Designing a minibinder for a bacterial DUF1330 domain-containing protein

Target sequence: MAAYVIADVEVTDEALFDEYRKLVPATVESFGGRYIVRGGASEVVEGNQTPHRTVIIEFPSFEQARAWHASDEYANPKQMRIDSTNSNVMIVDGV

Starting binder: MRLVYQYVQNVKLKNGTPLVLSPFILEDEKGNKHYRALIFPNKTEEMLARLTISKKKFEKLIKKLKQKKPVTLGGFKLYIAGGHIERRIR

Computed backbone of the complex, before any changes:
Amino acid sequence: MAAYVIADVEVTDEALFDEYRKLVPATVESFGGRYIVRGGASEVVEGNQTPHRTVIIEFPSFEQARAWHASDEYANPKQMRIDSTNSNVMIVDGV
Amino acid sequence: MRLVYQYVQNVKLKNGTPLVLSPFILEDEKGNKHYRALIFPNKTEEMLARLTISKKKFEKLIKKLKQKKPVTLGGFKLYIAGGHIERRIR
């Protein structure tokens, strides 16, 4: 079953984040993932959320999503994201 | 697969629209290499091209990028527009 990496990202260093964004897509491809949402416009229709930048990446499985996140391929880009953002990242099984 | 090589080039269309061209190499469990390229805008969510290309076409593409020559790929004519990043991953 597909799984989803879901991130809420508040950018604090635009230049570093821009460099991060250029590196990540190839790492996602290497684990069979694809972007479903990558910072698209959003609207809160109910509740008290304050969404920043929303990213959703679909992977073939929870295991592939977890492997991508922990991978050597993603490690340096991951640190760039941590250094350039306040972000929360989770992995969710799909149906 | 394992990402073993990544090249990321800032490019633009003739009309000035900024894009990213990213050739990369994946290695499968048998050690076979797969040559890929992505074309996407850096500011939006849209992946404009996800390509599989031959080794020969990949090598020619890298050569043209290092020479700062325009390239045609995935239905786009792309002009060099700024810097690049080259990574080799173990």

All structures and binding outcomes here are computed predictions, and none has been measured.

1. Can you tell whether V20→I, L26→Y and F40→W improve or worsen binding? In the starting binder, our first baseline, V20 touches target K22, L26 touches target S30, and F40 lies against target K22 and P25. They are predicted to worsen it. The larger side chains keep the same partners, while binder N42 loses its packing against target K22, so the added bulk seems to buy nothing.

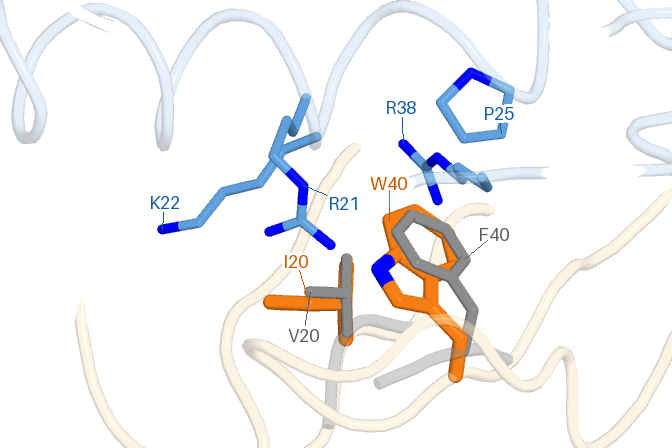
F40→W and V20→I near target R21, K22 and P25, with old side chains gray, new ones orange and target residues blue. These views use one predicted model apiece and draw its polar contacts as dashes; the text follows the consensus of the predictions, so the two can differ.

2. Do L3→I, F40→L and R87→A give better affinity than the baseline? Binder L3 nestles against target A26, T27 and E73, F40 covers target K22 and P25, and R87 touches target P77 and hydrogen-bonds to the target's E73 backbone. No, predicted affinity is far poorer. The variant cannot be placed reliably on the target, so no contacts explain the drop.

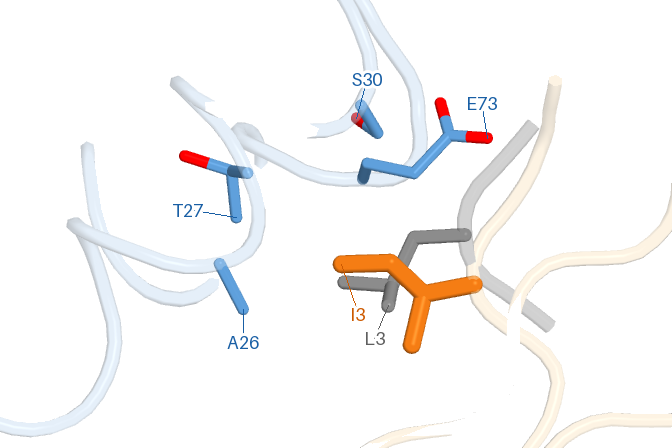
L3→I beside target A26, T27, S30 and E73.

3. Is binding gained or reduced with L38→F, F40→L and K43→L? Binder L38 rests on target P25 and E29, F40 shares that proline, and K43 only grazes target R21. It is sharply reduced in the prediction. Again no dependable complex emerges, leaving the cause open.

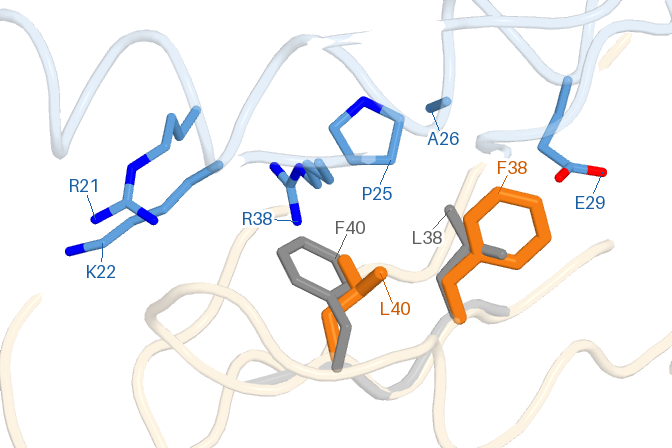
L38→F and F40→L, overlaid on the baseline's pose, near target K22, P25 and E29.

4. What would you anticipate from Q6→R, F40→M and R90→L? Binder Q6 hydrogen-bonds to the target's L23 backbone and touches target L23 and A26, F40 meets target K22 and P25, and R90 brushes target D72. A large decline is predicted. R6 keeps only packing with target L23, M40 only with target P25, and L90 has no stable partner. Binder L3 also loses target T27 and E73, suggesting that the disturbance spreads along the first strand.

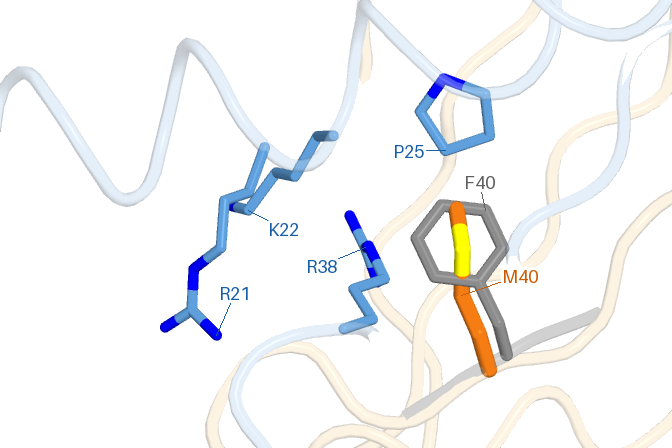
F40→M near target R21, K22, P25 and R38.

5. Do N10→D, V20→I and E45→D improve or worsen binding? Binder N10 hydrogen-bonds to target K22, V20 touches that lysine, and loop residue E45 lies along target R38, G39 and G40. They improve predicted binding, and all three enter the baseline. D10 forms a salt bridge with target K22, I20 keeps its packing, and D45 trades a hydrogen bond to the target's G40 backbone for one to its R38 backbone. Pairing the lysine with a negative charge plausibly helps, though that mutation is not tested alone.

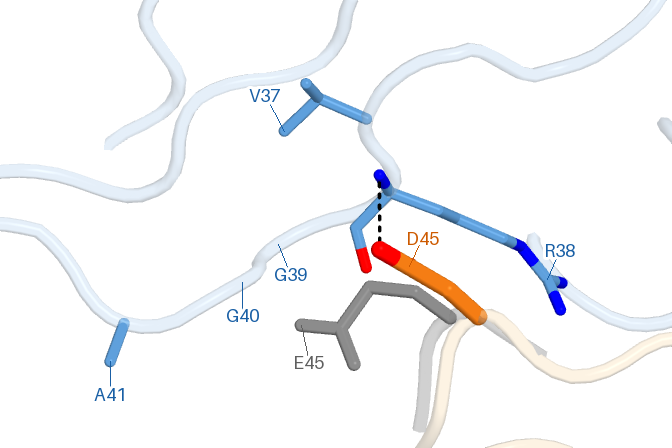
E45→D alongside target R38, G39 and G40.

6. Do V8→I, L26→F and I85→Y raise affinity above the new baseline? These strand residues touch target K22, S30 and L23, respectively. No, computed affinity is poorer. All three contacts survive, I8 also reaches target L23, and binder M1 and T44 gain interactions. The contacts do not explain the loss, a reminder that touching more need not mean fitting better.

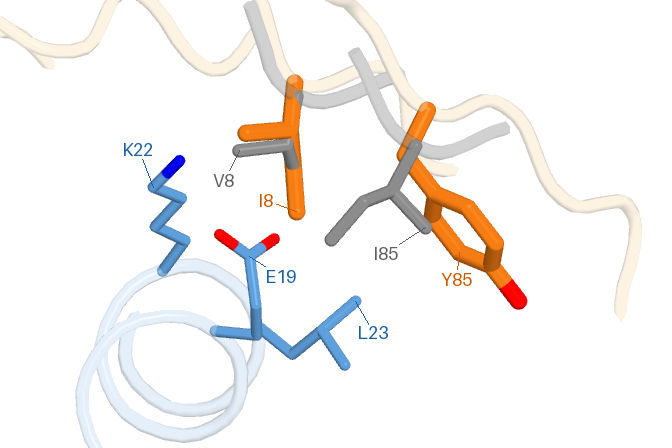
V8→I and I85→Y near target E19, K22 and L23.

7. Is binding gained or reduced with V4→I, P41→D and A81→E? Binder V4 and A81 have no lasting target contact, and P41, in the third strand, just skims target R38. The prediction is a gain, and all three join the baseline. None of the new residues holds the target directly. However, binder D45 gains salt bridges to target R21 and R38, and N42 adds a hydrogen bond to target R21, while N42 and K43 release target D18. Removing the proline may let the neighboring loop settle against the arginines.

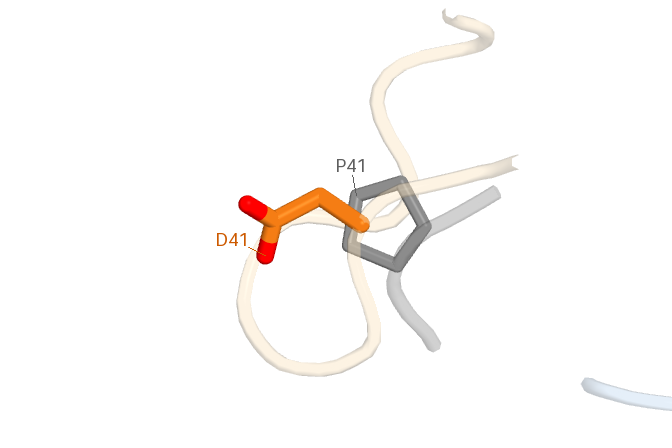
P41→D, with no target residue near enough to be drawn.

8. What would you expect from R36→N, D45→H and R87→H? Binder R36 forms a salt bridge with target E29, D45 pairs with target R21, R38 and R53, and R87 holds target E73 and P77. Modelled binding declines steeply. N36 loses contact, H45 meets target R21 and R38 without salt bridges, and H87 shifts to target L23. The lost charge pairs are a likely cause.

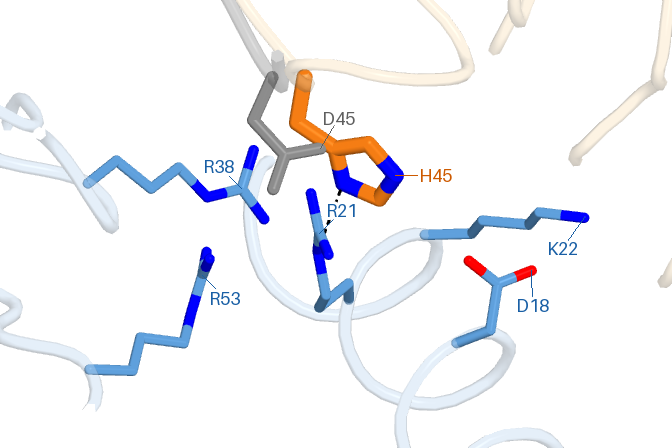
D45→H among target R21, R38 and R53.

9. Can you tell whether L3→E, D10→W and I85→V help or hurt? Binder L3 sits against target A26, T27 and E73, D10 pairs with target K22, and I85 touches target E19 and L23. They hurt predicted binding badly. V85 keeps its partners, but E3 loses target T27, and W10 replaces the salt bridge with simple packing. Putting an acid beside target E73 probably adds to the cost.

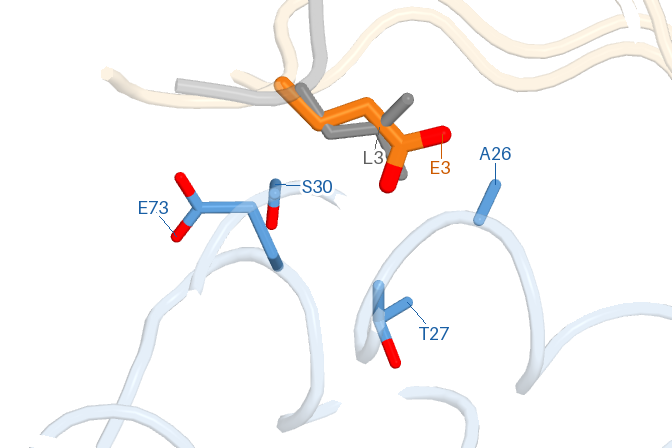
L3→E beside target A26, T27 and E73.

10. Do R36→L, D45→S and R87→F give better affinity? Binder R36 pairs with target E29, D45 with the target's arginine cluster, and R87 bonds to the target's E73 backbone. No, expected affinity is much poorer. L36 disengages, S45 merely rests on target R38, and F87 moves to target N76. Binder R90 also loses its salt bridge to target D72. As in step 8, these sites together appear to need charged partners.

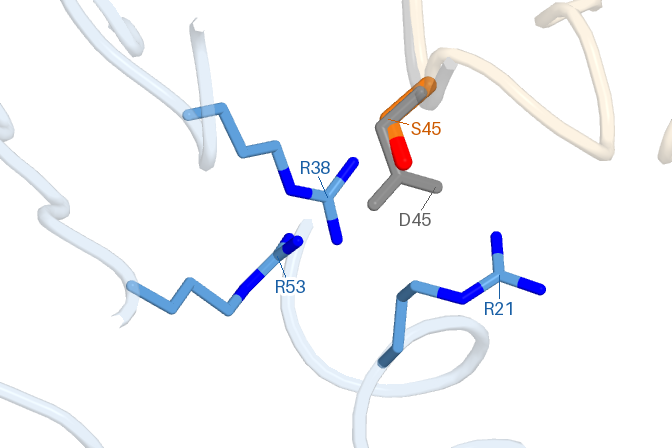
D45→S among target R21, R38 and R53.

11. Is binding gained or reduced with Q6→Y, R36→G and R87→H? Binder Q6 and R87 hydrogen-bond to the target backbone at L23 and E73, and R36 pairs with target E29. Computed binding is greatly reduced. Y6 touches target L23 without the hydrogen bond, while G36 and H87 make no lasting contact. Losing these polar links probably matters, and glycine may also loosen its strand.

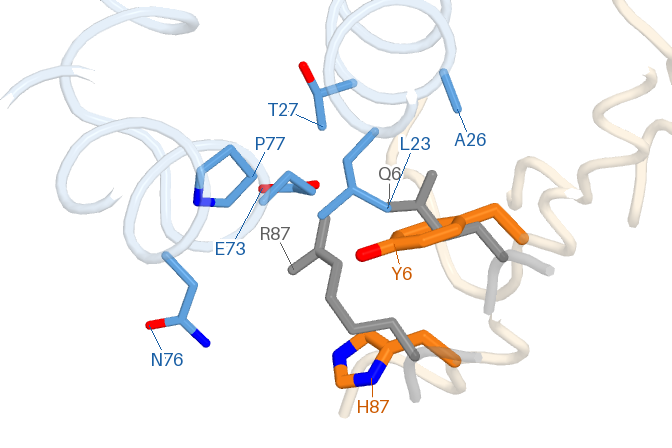
Q6→Y and R87→H near target L23, A26, E73 and P77.

12. If you tried L3→A, D10→P and R50→Q, what would you anticipate? Binder L3 contacts target A26, T27 and E73, while D10 and R50 form salt bridges with target K22 and E29, respectively. The prediction is a large decline. A3 retains only target E73, and both salt bridges disappear. Alanine seems too short to fill leucine's place, and proline generally suits a strand poorly.

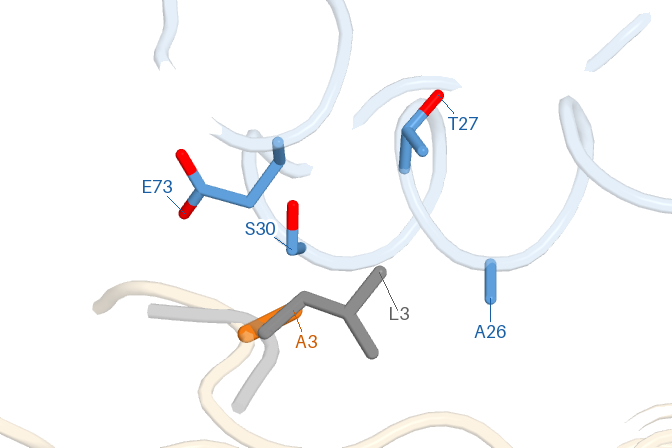
L3→A beside target A26, T27 and E73.

13. Do Q6→H, N42→Q and I85→P improve or worsen binding? Binder Q6 bonds to the target's L23 backbone, N42 to target R21, and I85 leans on target E19 and L23. They worsen modelled binding. H6 touches target L23 and A26 without a hydrogen bond, Q42 keeps only its backbone bond, and P85 loses contact. Binder R87 and I89 let go too, suggesting that proline distorts their end of the chain.

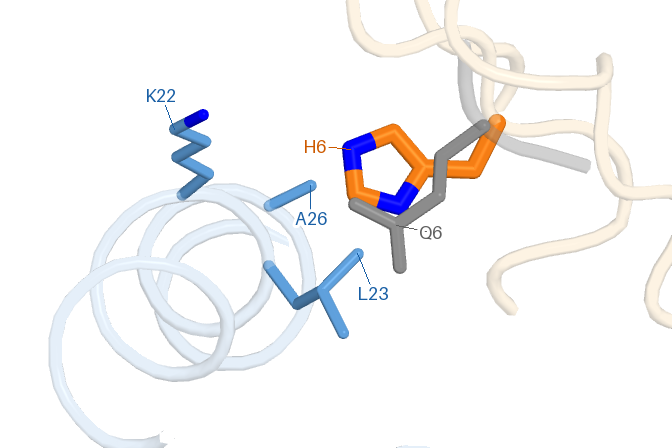
Q6→H near target K22, L23 and A26.

14. Is affinity better with L3→H, D10→W and L38→R? Binder L3 fits against target A26, T27 and E73, D10 pairs with target K22, and L38 covers target P25 and E29. No, it is predicted to be far poorer. There is no trustworthy bound arrangement to inspect, though replacing two nonpolar contacts and a charge pair could well be responsible.

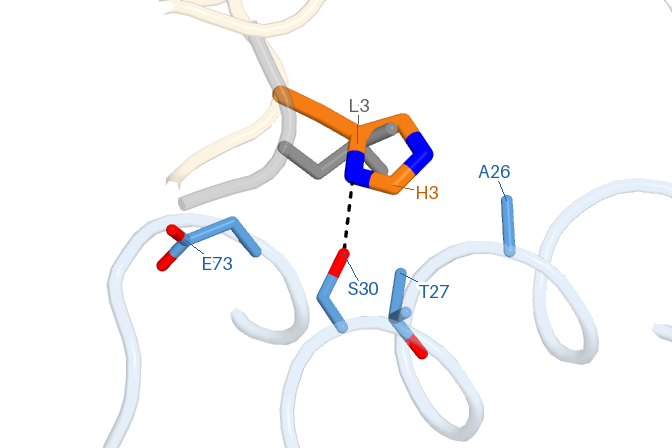
L3→H beside target A26, T27, S30 and E73.

15. Is binding gained or reduced with F40→D, N42→D and I89→N? Binder F40 lies on target K22 and P25, N42 bonds to target R21, and I89 touches target E73. Neither; predicted binding is about unchanged, and the baseline stays. D40 and N89 make only glancing contact, but D42 forms a salt bridge with target R21. That new pair may offset the lost packing.

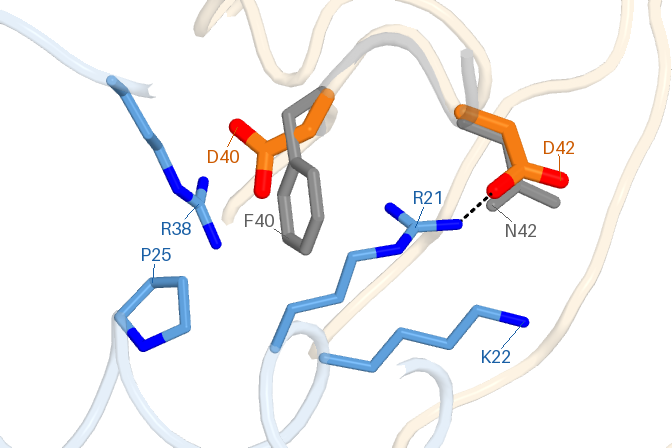
N42→D and F40→D near target R21, K22, P25 and R38.

16. What would you expect from R2→K, F40→Y and N42→E? Binder R2 grazes target E73, F40 covers target K22 and P25, and N42 bonds to target R21. A decline is computed. K2 stays peripheral, and Y40 keeps target P25 while bonding to the target's K22 backbone. E42 pairs with target R21 but also approaches target D18, so the longer acid may suffer repulsion that aspartate avoids.

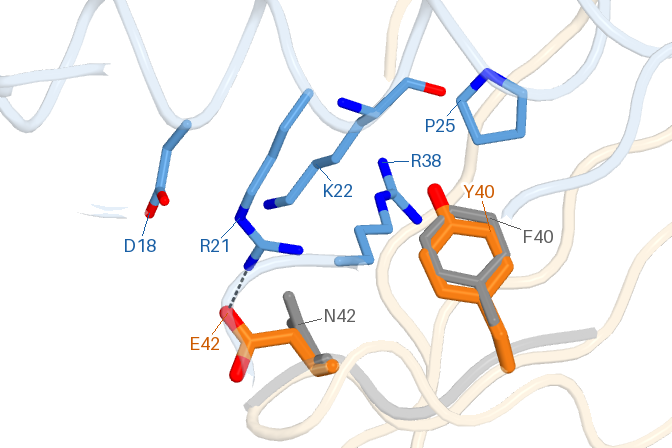
F40→Y and N42→E near target D18, R21, K22 and P25.

17. Can you tell whether F40→M, N42→E and R87→H improve or worsen binding? The original residues meet target K22 and P25, target R21, and target E73 and P77, respectively. They are predicted to worsen it. M40 keeps only target P25, H87 moves to target L23, and E42 again pairs with target R21 close to target D18. Repulsion and lost contacts may both contribute.

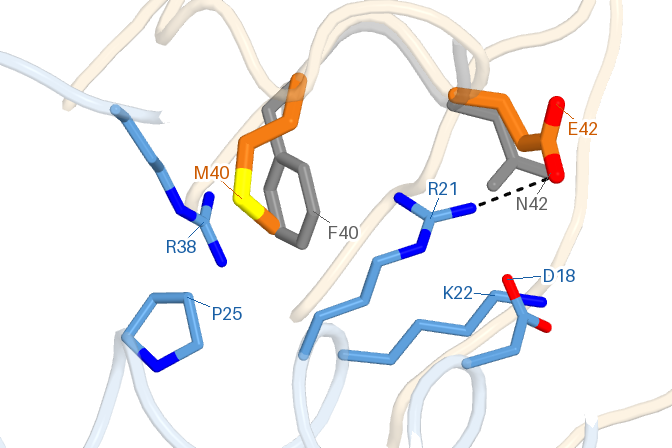
N42→E and F40→M near target D18, R21, K22 and P25.

18. Do I20→V, A37→V and D45→E give better affinity than the baseline? Binder I20 touches target K22, A37 has no regular partner, and D45 engages target R21, R38 and R53. No, predicted affinity is about equal, and the baseline stands. V20 and E45 keep the same interactions, and V37 stays out of contact. Reversing two mutations from step 5 costs little, hinting that N10→D mattered most there.

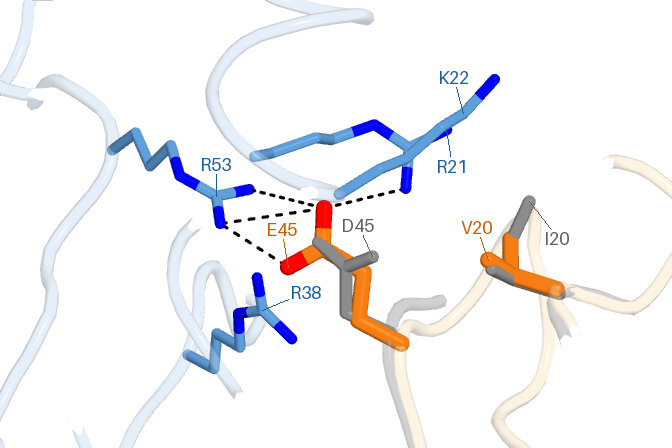
D45→E and I20→V near target R21, K22, R38 and R53.

19. Is binding gained or reduced with D45→E, M47→E and I89→Y? Among these binder loop residues, D45 pairs with the target arginines, M47 brushes target P25, and I89 touches target E73. It is reduced in the prediction. E45 and Y89 keep their partners, while E47 has none. Binder L38, F40 and R87 each lose an interaction. Since E45 is tolerated in step 18, the other two mutations are likelier causes.

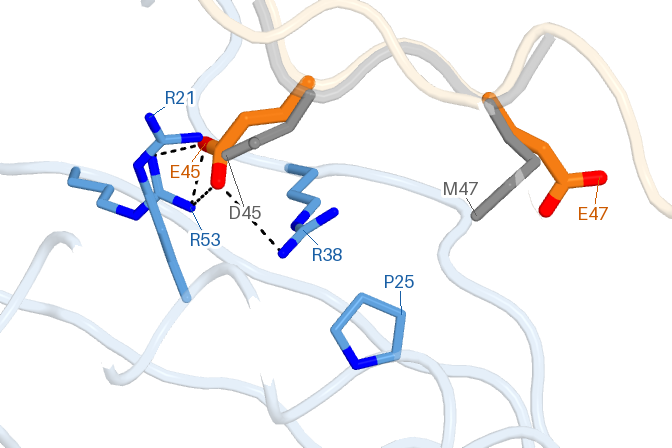
D45→E and M47→E near target R21, P25, R38 and R53.

The best design is the baseline from step 7, carrying V4→I, N10→D, V20→I, P41→D, E45→D and A81→E. Its complex is modelled with confidence, and it is predicted to bind far better than the starting binder.

Final binder: MRLIYQYVQDVKLKNGTPLILSPFILEDEKGNKHYRALIFDNKTDEMLARLTISKKKFEKLIKKLKQKKPVTLGGFKLYIEGGHIERRIR

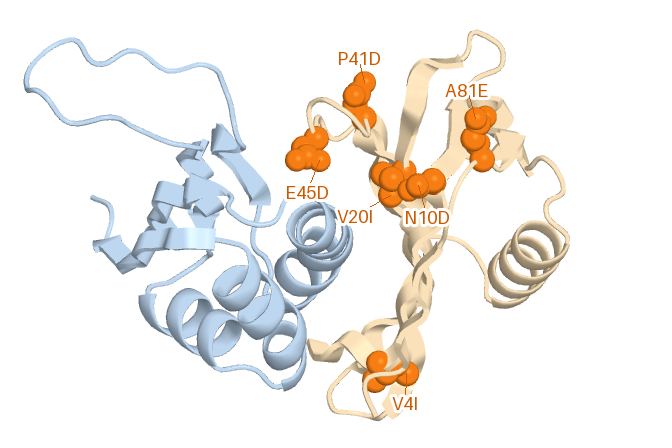
The final complex, with the target pale blue, the binder pale orange and side chains that differ from the start as orange spheres.

The predictions favor a binder that lays nonpolar strand residues across the target's helical surface from K22 to S30. Leucine at binder position 3 appears central, supported by V8, I20, F24, L26, L38, F40 and I85. Around this patch they favor matched charges: an acid at binder position 10 for target K22, aspartate or glutamate at 45 for target R21, R38 and R53, and arginines at 36 and 50 for target E29. Binder Q6 and R87 add hydrogen bonds to the target backbone, and position 42 suits a short side chain, asparagine or aspartate, facing target R21.

Because the mutations come in groups, each preference is an inference. With that caution, the predictions favor avoiding bulkier aromatics at existing packing sites, proline in the contacting strands at binder positions 10 and 85, glutamate at 42 near target D18, and replacements that give up binder L3 or the charges at 10, 36, 45, 50 and 87.